Interviewer: The target is a four helix bundle protein from Rhodospirillales.

Target sequence: MLLEVIYGELRDMWLVESQYEFSRFWLGQSRSYMSCAKARKRQPSLLVLMRLSQRLTSISAKYAAVATTEMERVNCYRLAALSDQVGNALGHQLLSGG

Starting nanobody, numbered sequentially along the chain: EVQLVESGGGLVQPGGSLRLSCAASGFTFDSFSRIGWVRRAPGKGEELVAYLSVLLGYTDYADSVKGRFTISADISKNTAYLQMNSLRVEDTAVYYCAKGGGPDDGGTIHWGQGTLVTVSS

Computed backbone of the complex, before any changes:
Amino acid sequence: MLLEVIYGELRDMWLVESQYEFSRFWLGQSRSYMSCAKARKRQPSLLVLMRLSQRLTSISAKYAAVATTEMERVNCYRLAALSDQVGNALGHQLLSGG
Amino acid sequence: EVQLVESGGGLVQPGGSLRLSCAASGFTFDSFSRIGWVRRAPGKGEELVAYLSVLLGYTDYADSVKGRFTISADISKNTAYLQMNSLRVEDTAVYYCAKGGGPDDGGTIHWGQGTLVTVSS
């Protein structure tokens, strides 16, 4: 599930502490969004994907501006890869949903 | 001598205000810091009352304090703050500053020793 993958990667990079923070900051949704979406196996809406894409772009830029260690520089590439994944999902949904 | 040191606690009347400070020593707060304020009231468990992710500029608060408490950090002063307004008797607790773990410390959370806040008439 795309959102679970994104959450796991961000958690591993220390960019999110909880599903609560992920839902609110990264997805622009209520605190319980991620737990409910996971339990019901819901696909993210276009608006959720757009918010997530915007956040990935913005935070990737802030991260790159302050990254100094080798691990942090690797994380810049990881963030870019996540942004590409979300962008692909957005493109697919726009083309298929009209 | 890696420490978080809280200050600014004390006795205050209901409706009053206090500002807690959390000074880091032996390490520095930076753009990657995630900071929390946790309180423990007598006979109660721990409650995370405020959270800040510096990089994200994201804050969150317990429902019980939302609109009354504000977390902030001044990286240049290596200090985090909790502004507590409109204090109530139920806010009486020992308040702890915490810094979230990261890759540098294997995920270890750093805690302060706590500062007592008493809200009483």

Every structure and binding verdict here comes from computation rather than experiment.

How do you rate Ser31Gly/Tyr58Lys/Gly107Asp as a change to the binder?

Designer: Very harmful to predicted binding. Ser31 originally rests against target Val66, Tyr58 lies across target Glu21, Arg24 and Phe25, and Gly107 grazes target Trp14. The variant cannot be placed reliably, so the lost aromatic ring is only a suspect.

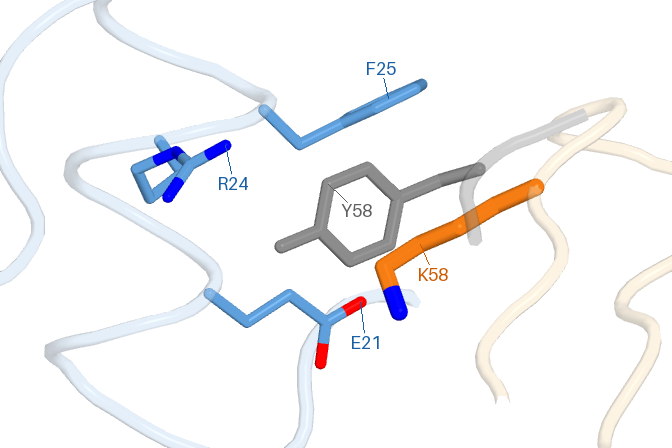
Tyr58Lys near target Glu21, Arg24 and Phe25, with the old side chain gray, the new one orange and target residues blue. The close-ups each come from a single predicted structure, whose polar contacts are dashed; a bond that most other predictions lack is treated as absent in the text.

Interviewer: Does Ser53Asn/Gly100Lys strengthen the binder's hold?

Designer: Yes, predicted binding strengthens, making this the running best. Ser53 only brushes target Glu21, whereas Asn53 hydrogen-bonds to it. In CDR3, Gly100 has no steady partner, but Lys100 forms a salt bridge with target Glu17. Both swaps plausibly suit this acidic patch, although binder Asp60 and Tyr61 lose their links to target Arg31.

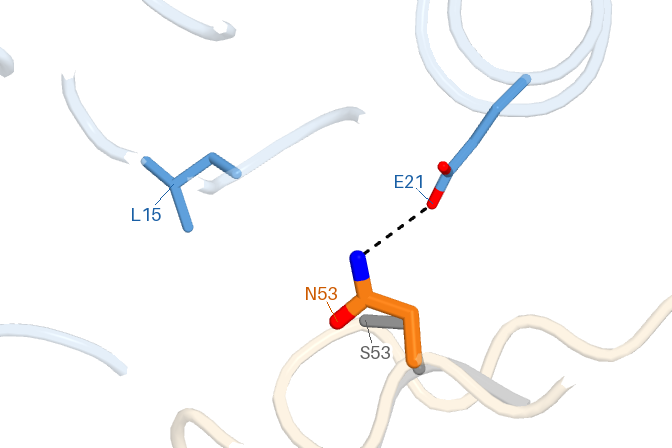
Ser53Asn beside target Leu15 and Glu21.

Interviewer: Would moving from the running best to Leu56Met/Gly101Lys/Pro103Leu improve our hit?

Designer: No, a large predicted setback. Leu56 nestles against target Phe25, Trp26 and Ile59, Pro103 meets target Trp14 and Met71, and Gly101 skims that tryptophan. No dependable complex emerges for the variant, leaving the cause open.

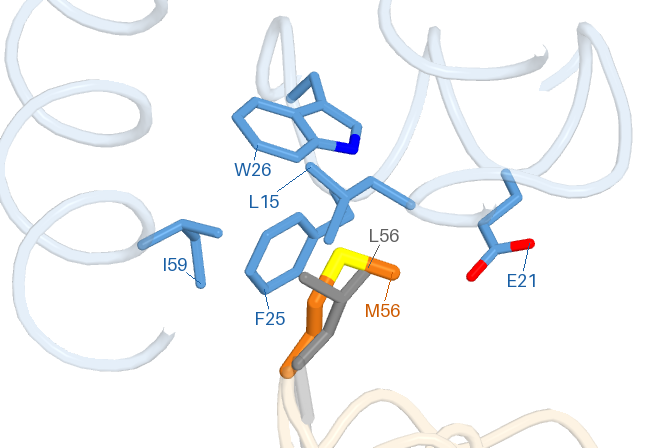
Leu56Met among target Phe25, Trp26 and Ile59.

Interviewer: How do you rate Tyr51Arg/Asn53Gly/Asp104Gly?

Designer: Harmful, the prediction says. Arg51 gains a salt bridge to target Glu17, but the hydrogen bonds from Tyr51 and Asn53 to target Glu21 disappear, as does Asp104's to target Thr69. The added charge pairing apparently fails to cover the losses.

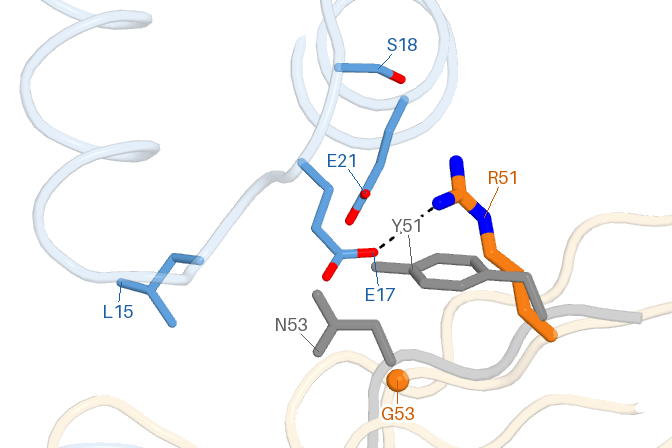
Tyr51Arg/Asn53Gly near target Glu17 and Glu21.

Interviewer: Does Ser31Thr/Gly102Leu/Gly107Asn tighten the grip?

Designer: No, modelled binding gets weaker. Thr31 keeps serine's contact with target Val66. Both glycines graze target Trp14, whereas Leu102 just reaches target Glu72 and Asn107 finds no lasting partner. Binder Asp104 also leaves target Thr69, so the added bulk may reshape CDR3.

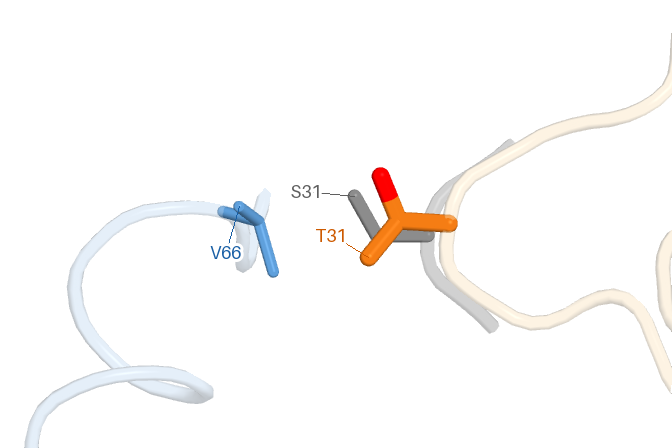
Ser31Thr beside target Val66.

Interviewer: Would Tyr58Ile/Gly102Met/Gly107Leu improve on the running best?

Designer: No, a major setback in the predictions, with no trustworthy placement. Isoleucine may be a poor substitute for the flat ring lying against target Glu21, Arg24 and Phe25, but the binder also loses two flexible glycines near target Trp14.

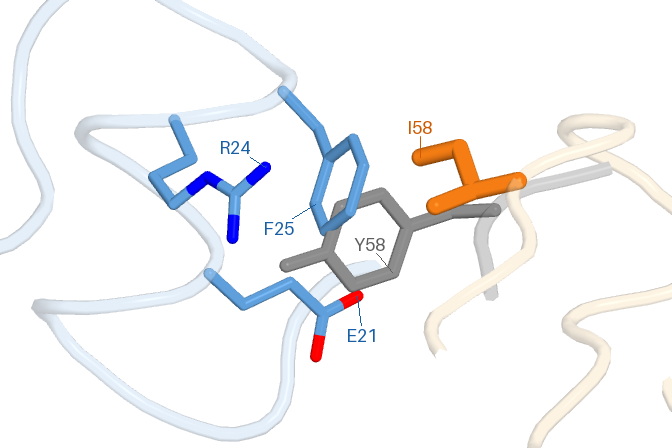
Tyr58Ile with target Glu21, Arg24 and Phe25.

Interviewer: What is your rating of Ser33Asp/Gly101Asn/Pro103Met?

Designer: Beneficial, as modelled, and all three swaps join the running best. Met103 keeps proline's contacts with target Trp14 and Met71 and extends to target Glu72. Position 33 still has no steady contact, and Asn101, like glycine, only skims target Trp14, to which binder Phe32 gains a backbone hydrogen bond. Methionine's reach may help, though its share is not isolated.

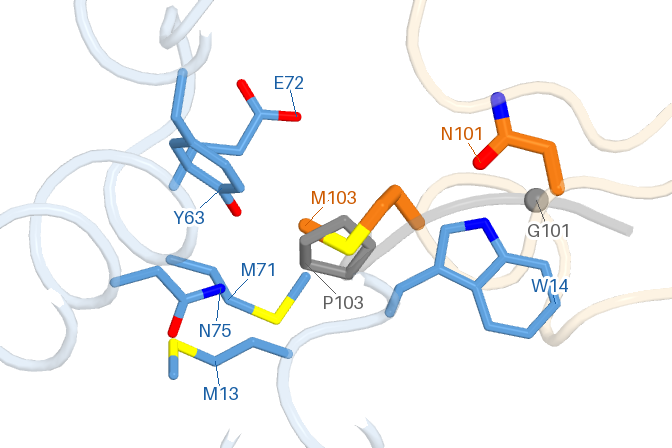
Pro103Met/Gly101Asn near target Trp14, Met71 and Glu72.

Interviewer: Does Phe32Leu/Leu55Lys/Gly102Ser strengthen the hold?

Designer: No, predicted binding is far weaker, and the new contacts are uncertain. Phe32 sits among target Trp14, Tyr63, Val66 and Glu72, Leu55 leans on target Lys62, and Gly102 brushes target Trp14. Leucine may underfill the ring's space, while Lys55 could repel the target's lysine.

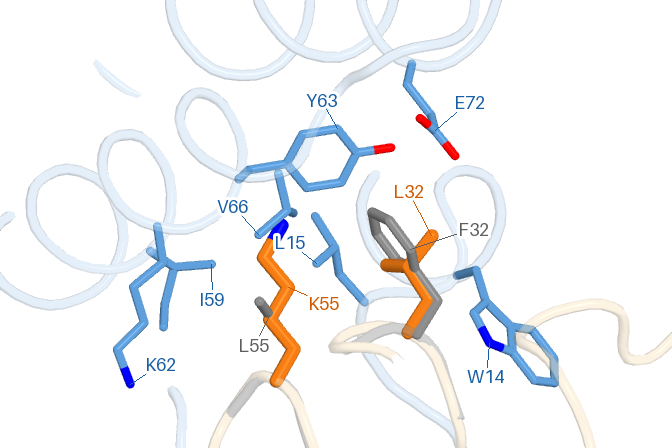
Phe32Leu/Leu55Lys laid onto the earlier design's pose, near target Trp14, Lys62, Tyr63 and Val66.

Interviewer: Would adopting Tyr51Trp/Leu56Ile/Tyr58Phe improve our hit?

Designer: No, a large computed setback. Trp51 gives up tyrosine's hydrogen bond to target Glu21 and scarcely meets target Glu17. Ile56 keeps target Phe25 and Ile59 but loses Trp26. Phe58 preserves the ring contacts without the hydrogen bond to target Arg24. Even conservative swaps can remove useful hydroxyls and alter fit.

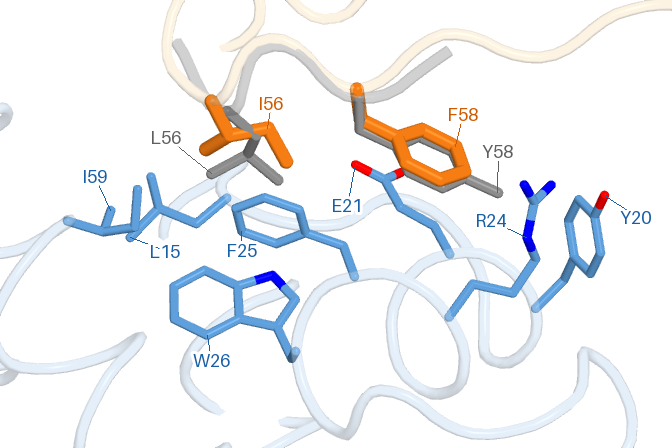
Leu56Ile/Tyr58Phe with target Arg24, Phe25, Trp26 and Ile59.

Interviewer: How do you rate Asn53Ala/Asp104Ser/Thr108Val?

Designer: Beneficial by prediction, so this becomes the running best. Ala53 drops the hydrogen bond to target Glu21, as does binder Tyr51, while binder Arg34 gains a salt bridge to that glutamate. Positions 104 and 108 have no stable contact before or after. The smaller alanine may let the glutamate change partners, but the contacts explain this gain only partly.

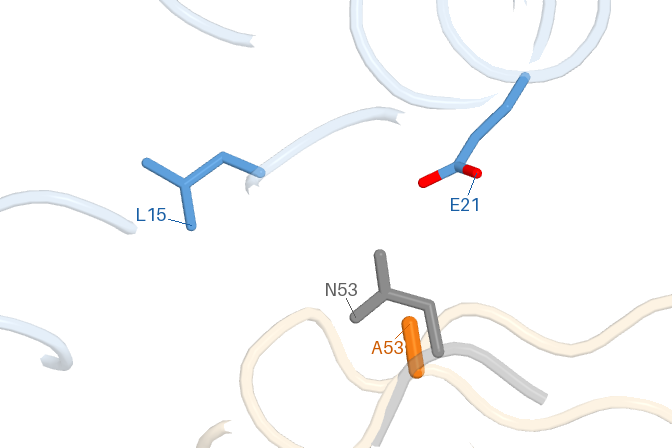
Asn53Ala beside target Leu15 and Glu21.

Interviewer: Does Lys100Gly/Gly102Asp/Met103Pro make the binder hold more firmly?

Designer: No, computed binding gets much weaker. Gly100 loses the salt bridge to target Glu17, and Pro103 touches target Trp14 instead of Met71. Asp102 meets that tryptophan more fully than glycine does, apparently without making up the difference.

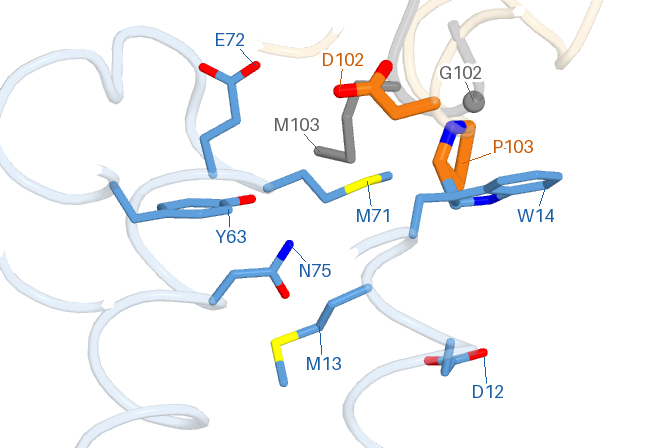
Met103Pro/Gly102Asp near target Trp14 and Met71.

Interviewer: Would Tyr58Val/Gly106Met be an improvement on the running best?

Designer: No, a severe predicted setback, without a credible bound arrangement. Valine cannot reproduce Tyr58's hydrogen bond to target Arg24 and probably covers less of target Glu21 and Phe25. Replacing Gly106, at the edge of target Trp14, may also contribute.

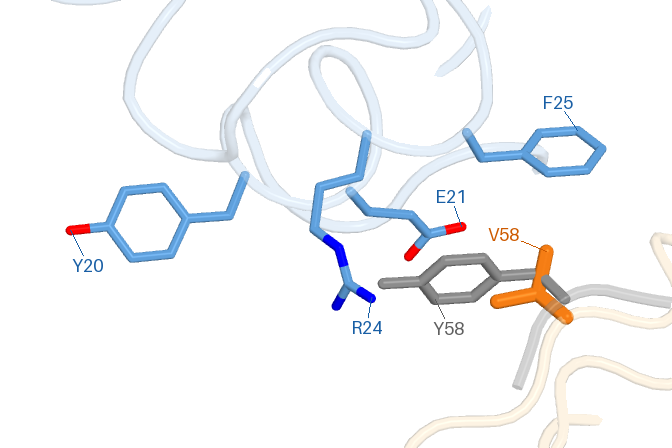
Tyr58Val with target Glu21, Arg24 and Phe25.

Interviewer: How would you rate Gly102Met/Met103Val?

Designer: Harmful, going by the model. Both new side chains settle against target Trp14, which Gly102 only grazes, but Met103's contact with target Met71 goes. Covering the tryptophan seems a poor trade for reaching the methionine.

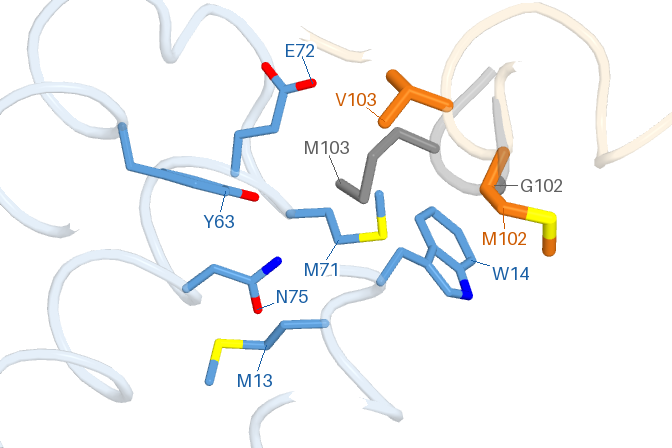
Met103Val/Gly102Met near target Trp14 and Met71.

Interviewer: Does Ser31Trp/Tyr51Lys/Lys100His strengthen binding?

Designer: No, it is expected to weaken greatly, and the variant's position is unresolved. Tryptophan may crowd the spot where Ser31 meets target Val66. The other swaps replace a hydrogen-bond partner and a salt-bridge partner of target Glu17, and histidine is mostly uncharged at neutral pH.

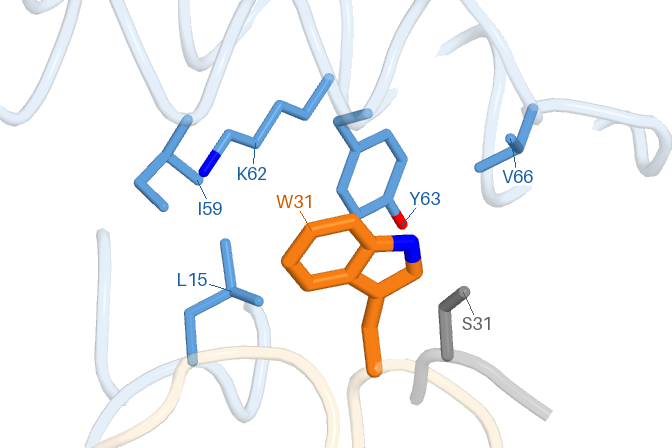
Ser31Trp near target Lys62, Tyr63 and Val66.

Interviewer: Would switching to Phe32Pro/Arg34Gly/Gly107Tyr improve our hit?

Designer: No, a large modelled setback, with no reliable structure to inspect. CDR1 loses Phe32's ring against target Tyr63, Val66 and Glu72, plus the arginine that bridges target Glu17 and Glu21. Either loss could matter, as could the bulk of Tyr107 near target Trp14.

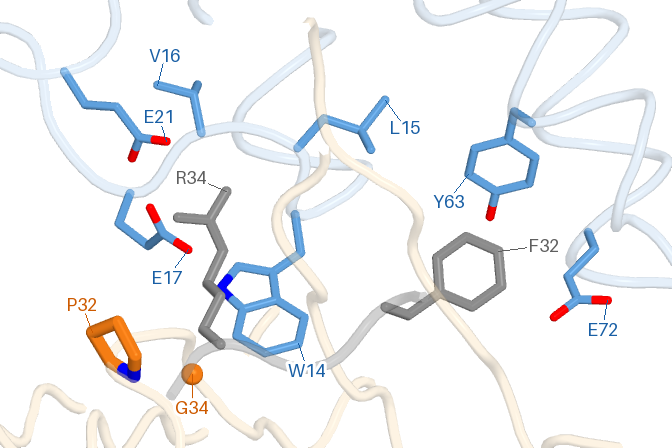
Arg34Gly/Phe32Pro with target Glu17, Glu21, Tyr63 and Glu72.

Interviewer: What is your rating of Arg34Ser/Tyr51Leu/Leu55Phe?

Designer: Very harmful in the prediction, which settles on no convincing placement. Serine lacks Arg34's charge and leucine lacks Tyr51's hydroxyl, both of which engage target Glu17. Phenylalanine may also fit poorly where Leu55 lies against target Lys62 and Tyr63.

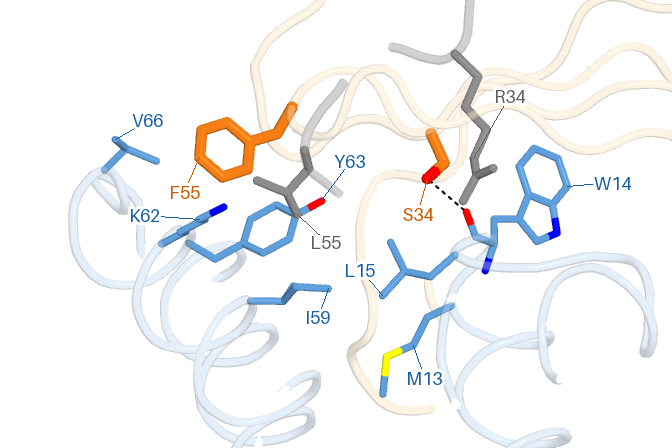
Leu55Phe/Arg34Ser near target Leu15, Lys62 and Tyr63.

Interviewer: Does Lys100Tyr/Gly107Trp tighten the hold?

Designer: No, predicted binding falls sharply. Tyr100 touches target Trp14 and hydrogen-bonds to target Glu17, but the salt bridge is gone. Trp107 loses glycine's faint contact with target Trp14, and binder Met103 leaves target Met71. A neutral donor may be no substitute for the charge, though the two swaps are not separated.

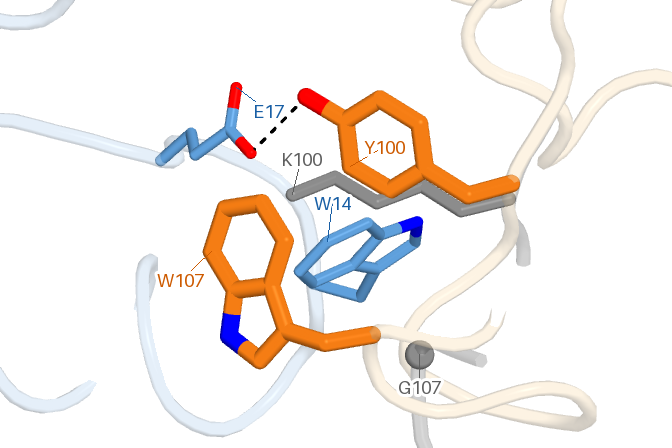
Lys100Tyr/Gly107Trp beside target Trp14 and Glu17.

Interviewer: Would Arg34Asn/Leu56Tyr/Gly106Lys improve on the running best?

Designer: No, a major predicted setback. Tyr56 keeps leucine's contacts, adds target Trp26, and hydrogen-bonds to target Glu21 and the Leu15 backbone. However, Asn34 offers just a hydrogen bond to target Glu17, and Lys106 no longer grazes target Trp14. Losing Arg34's salt bridges plausibly outweighs the additions.

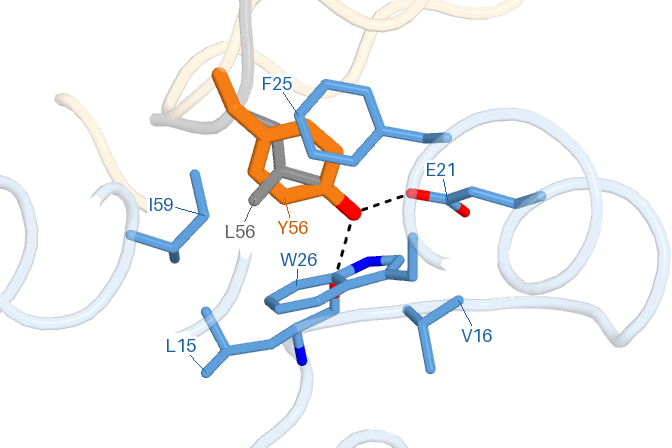
Leu56Tyr among target Leu15, Glu21, Phe25, Trp26 and Ile59.

Interviewer: How do you rate Leu55Gly/Leu56Val/Gly106Ile?

Designer: Very harmful, as computed, with no dependable bound position. Leu55 covers target Lys62 and Tyr63, and Leu56 covers target Phe25 and Ile59, so shortening both probably leaves hydrophobic surface exposed. The effect of Ile106 near target Trp14 is unclear.

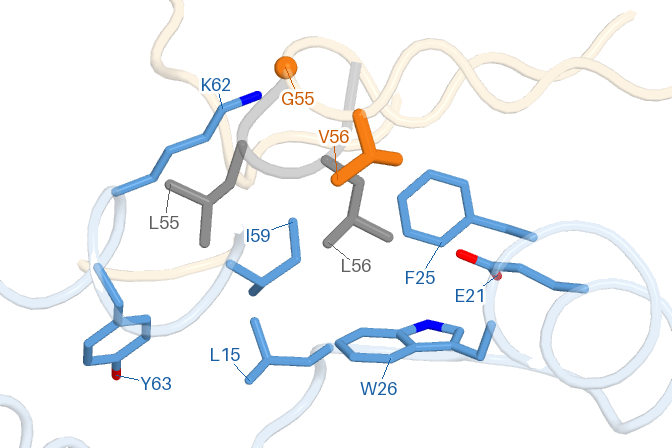
Leu56Val/Leu55Gly with target Phe25, Ile59, Lys62 and Tyr63.

Interviewer: Which design is best overall?

Designer: The one carrying Ser33Asp/Ser53Ala/Gly100Lys/Gly101Asn/Pro103Met/Asp104Ser/Thr108Val. It is predicted to bind far better than the start, and its interface is modelled with confidence.

Final sequence: EVQLVESGGGLVQPGGSLRLSCAASGFTFDSFDRIGWVRRAPGKGEELVAYLAVLLGYTDYADSVKGRFTISADISKNTAYLQMNSLRVEDTAVYYCAKKNGMSDGGVIHWGQGTLVTVSS

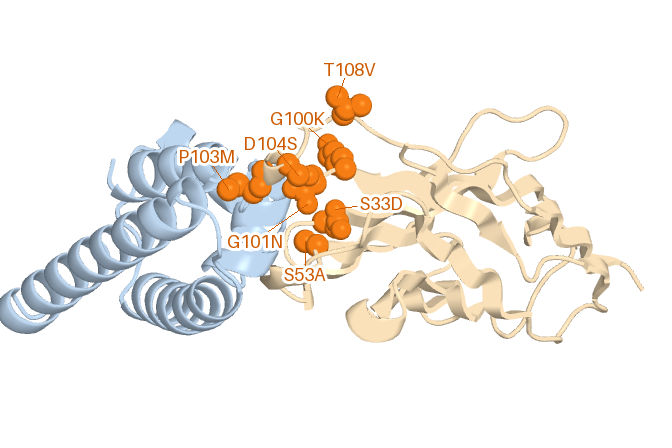
The whole final complex, with the target pale blue, the binder pale orange and side chains that differ from the start as orange spheres.

Interviewer: What does this target want from a binder?

Designer: The predictions favor positive charge facing its acidic patch: Arg34 pairs with target Glu17 and Glu21, while Lys100 and the hydroxyl of Tyr51 also engage target Glu17. Nearby, a small alanine suffices at binder position 53.

Around that patch, they favor rings and fitted hydrophobic side chains. Phe32 meets target Tyr63 and Val66, beside a small Ser31. Leu55 lies on target Lys62 and Tyr63, Leu56 on target Phe25 and Ile59, and Met103 reaches target Met71. Tyr58 offers a ring to target Phe25 and a hydrogen bond to target Arg24, which also pairs with binder Asp60.

They argue against removing those charges or tyrosines, shortening the leucines, or loading binder glycines 102, 106 and 107 with larger side chains. Because the swaps come in groups, each of these preferences remains an inference.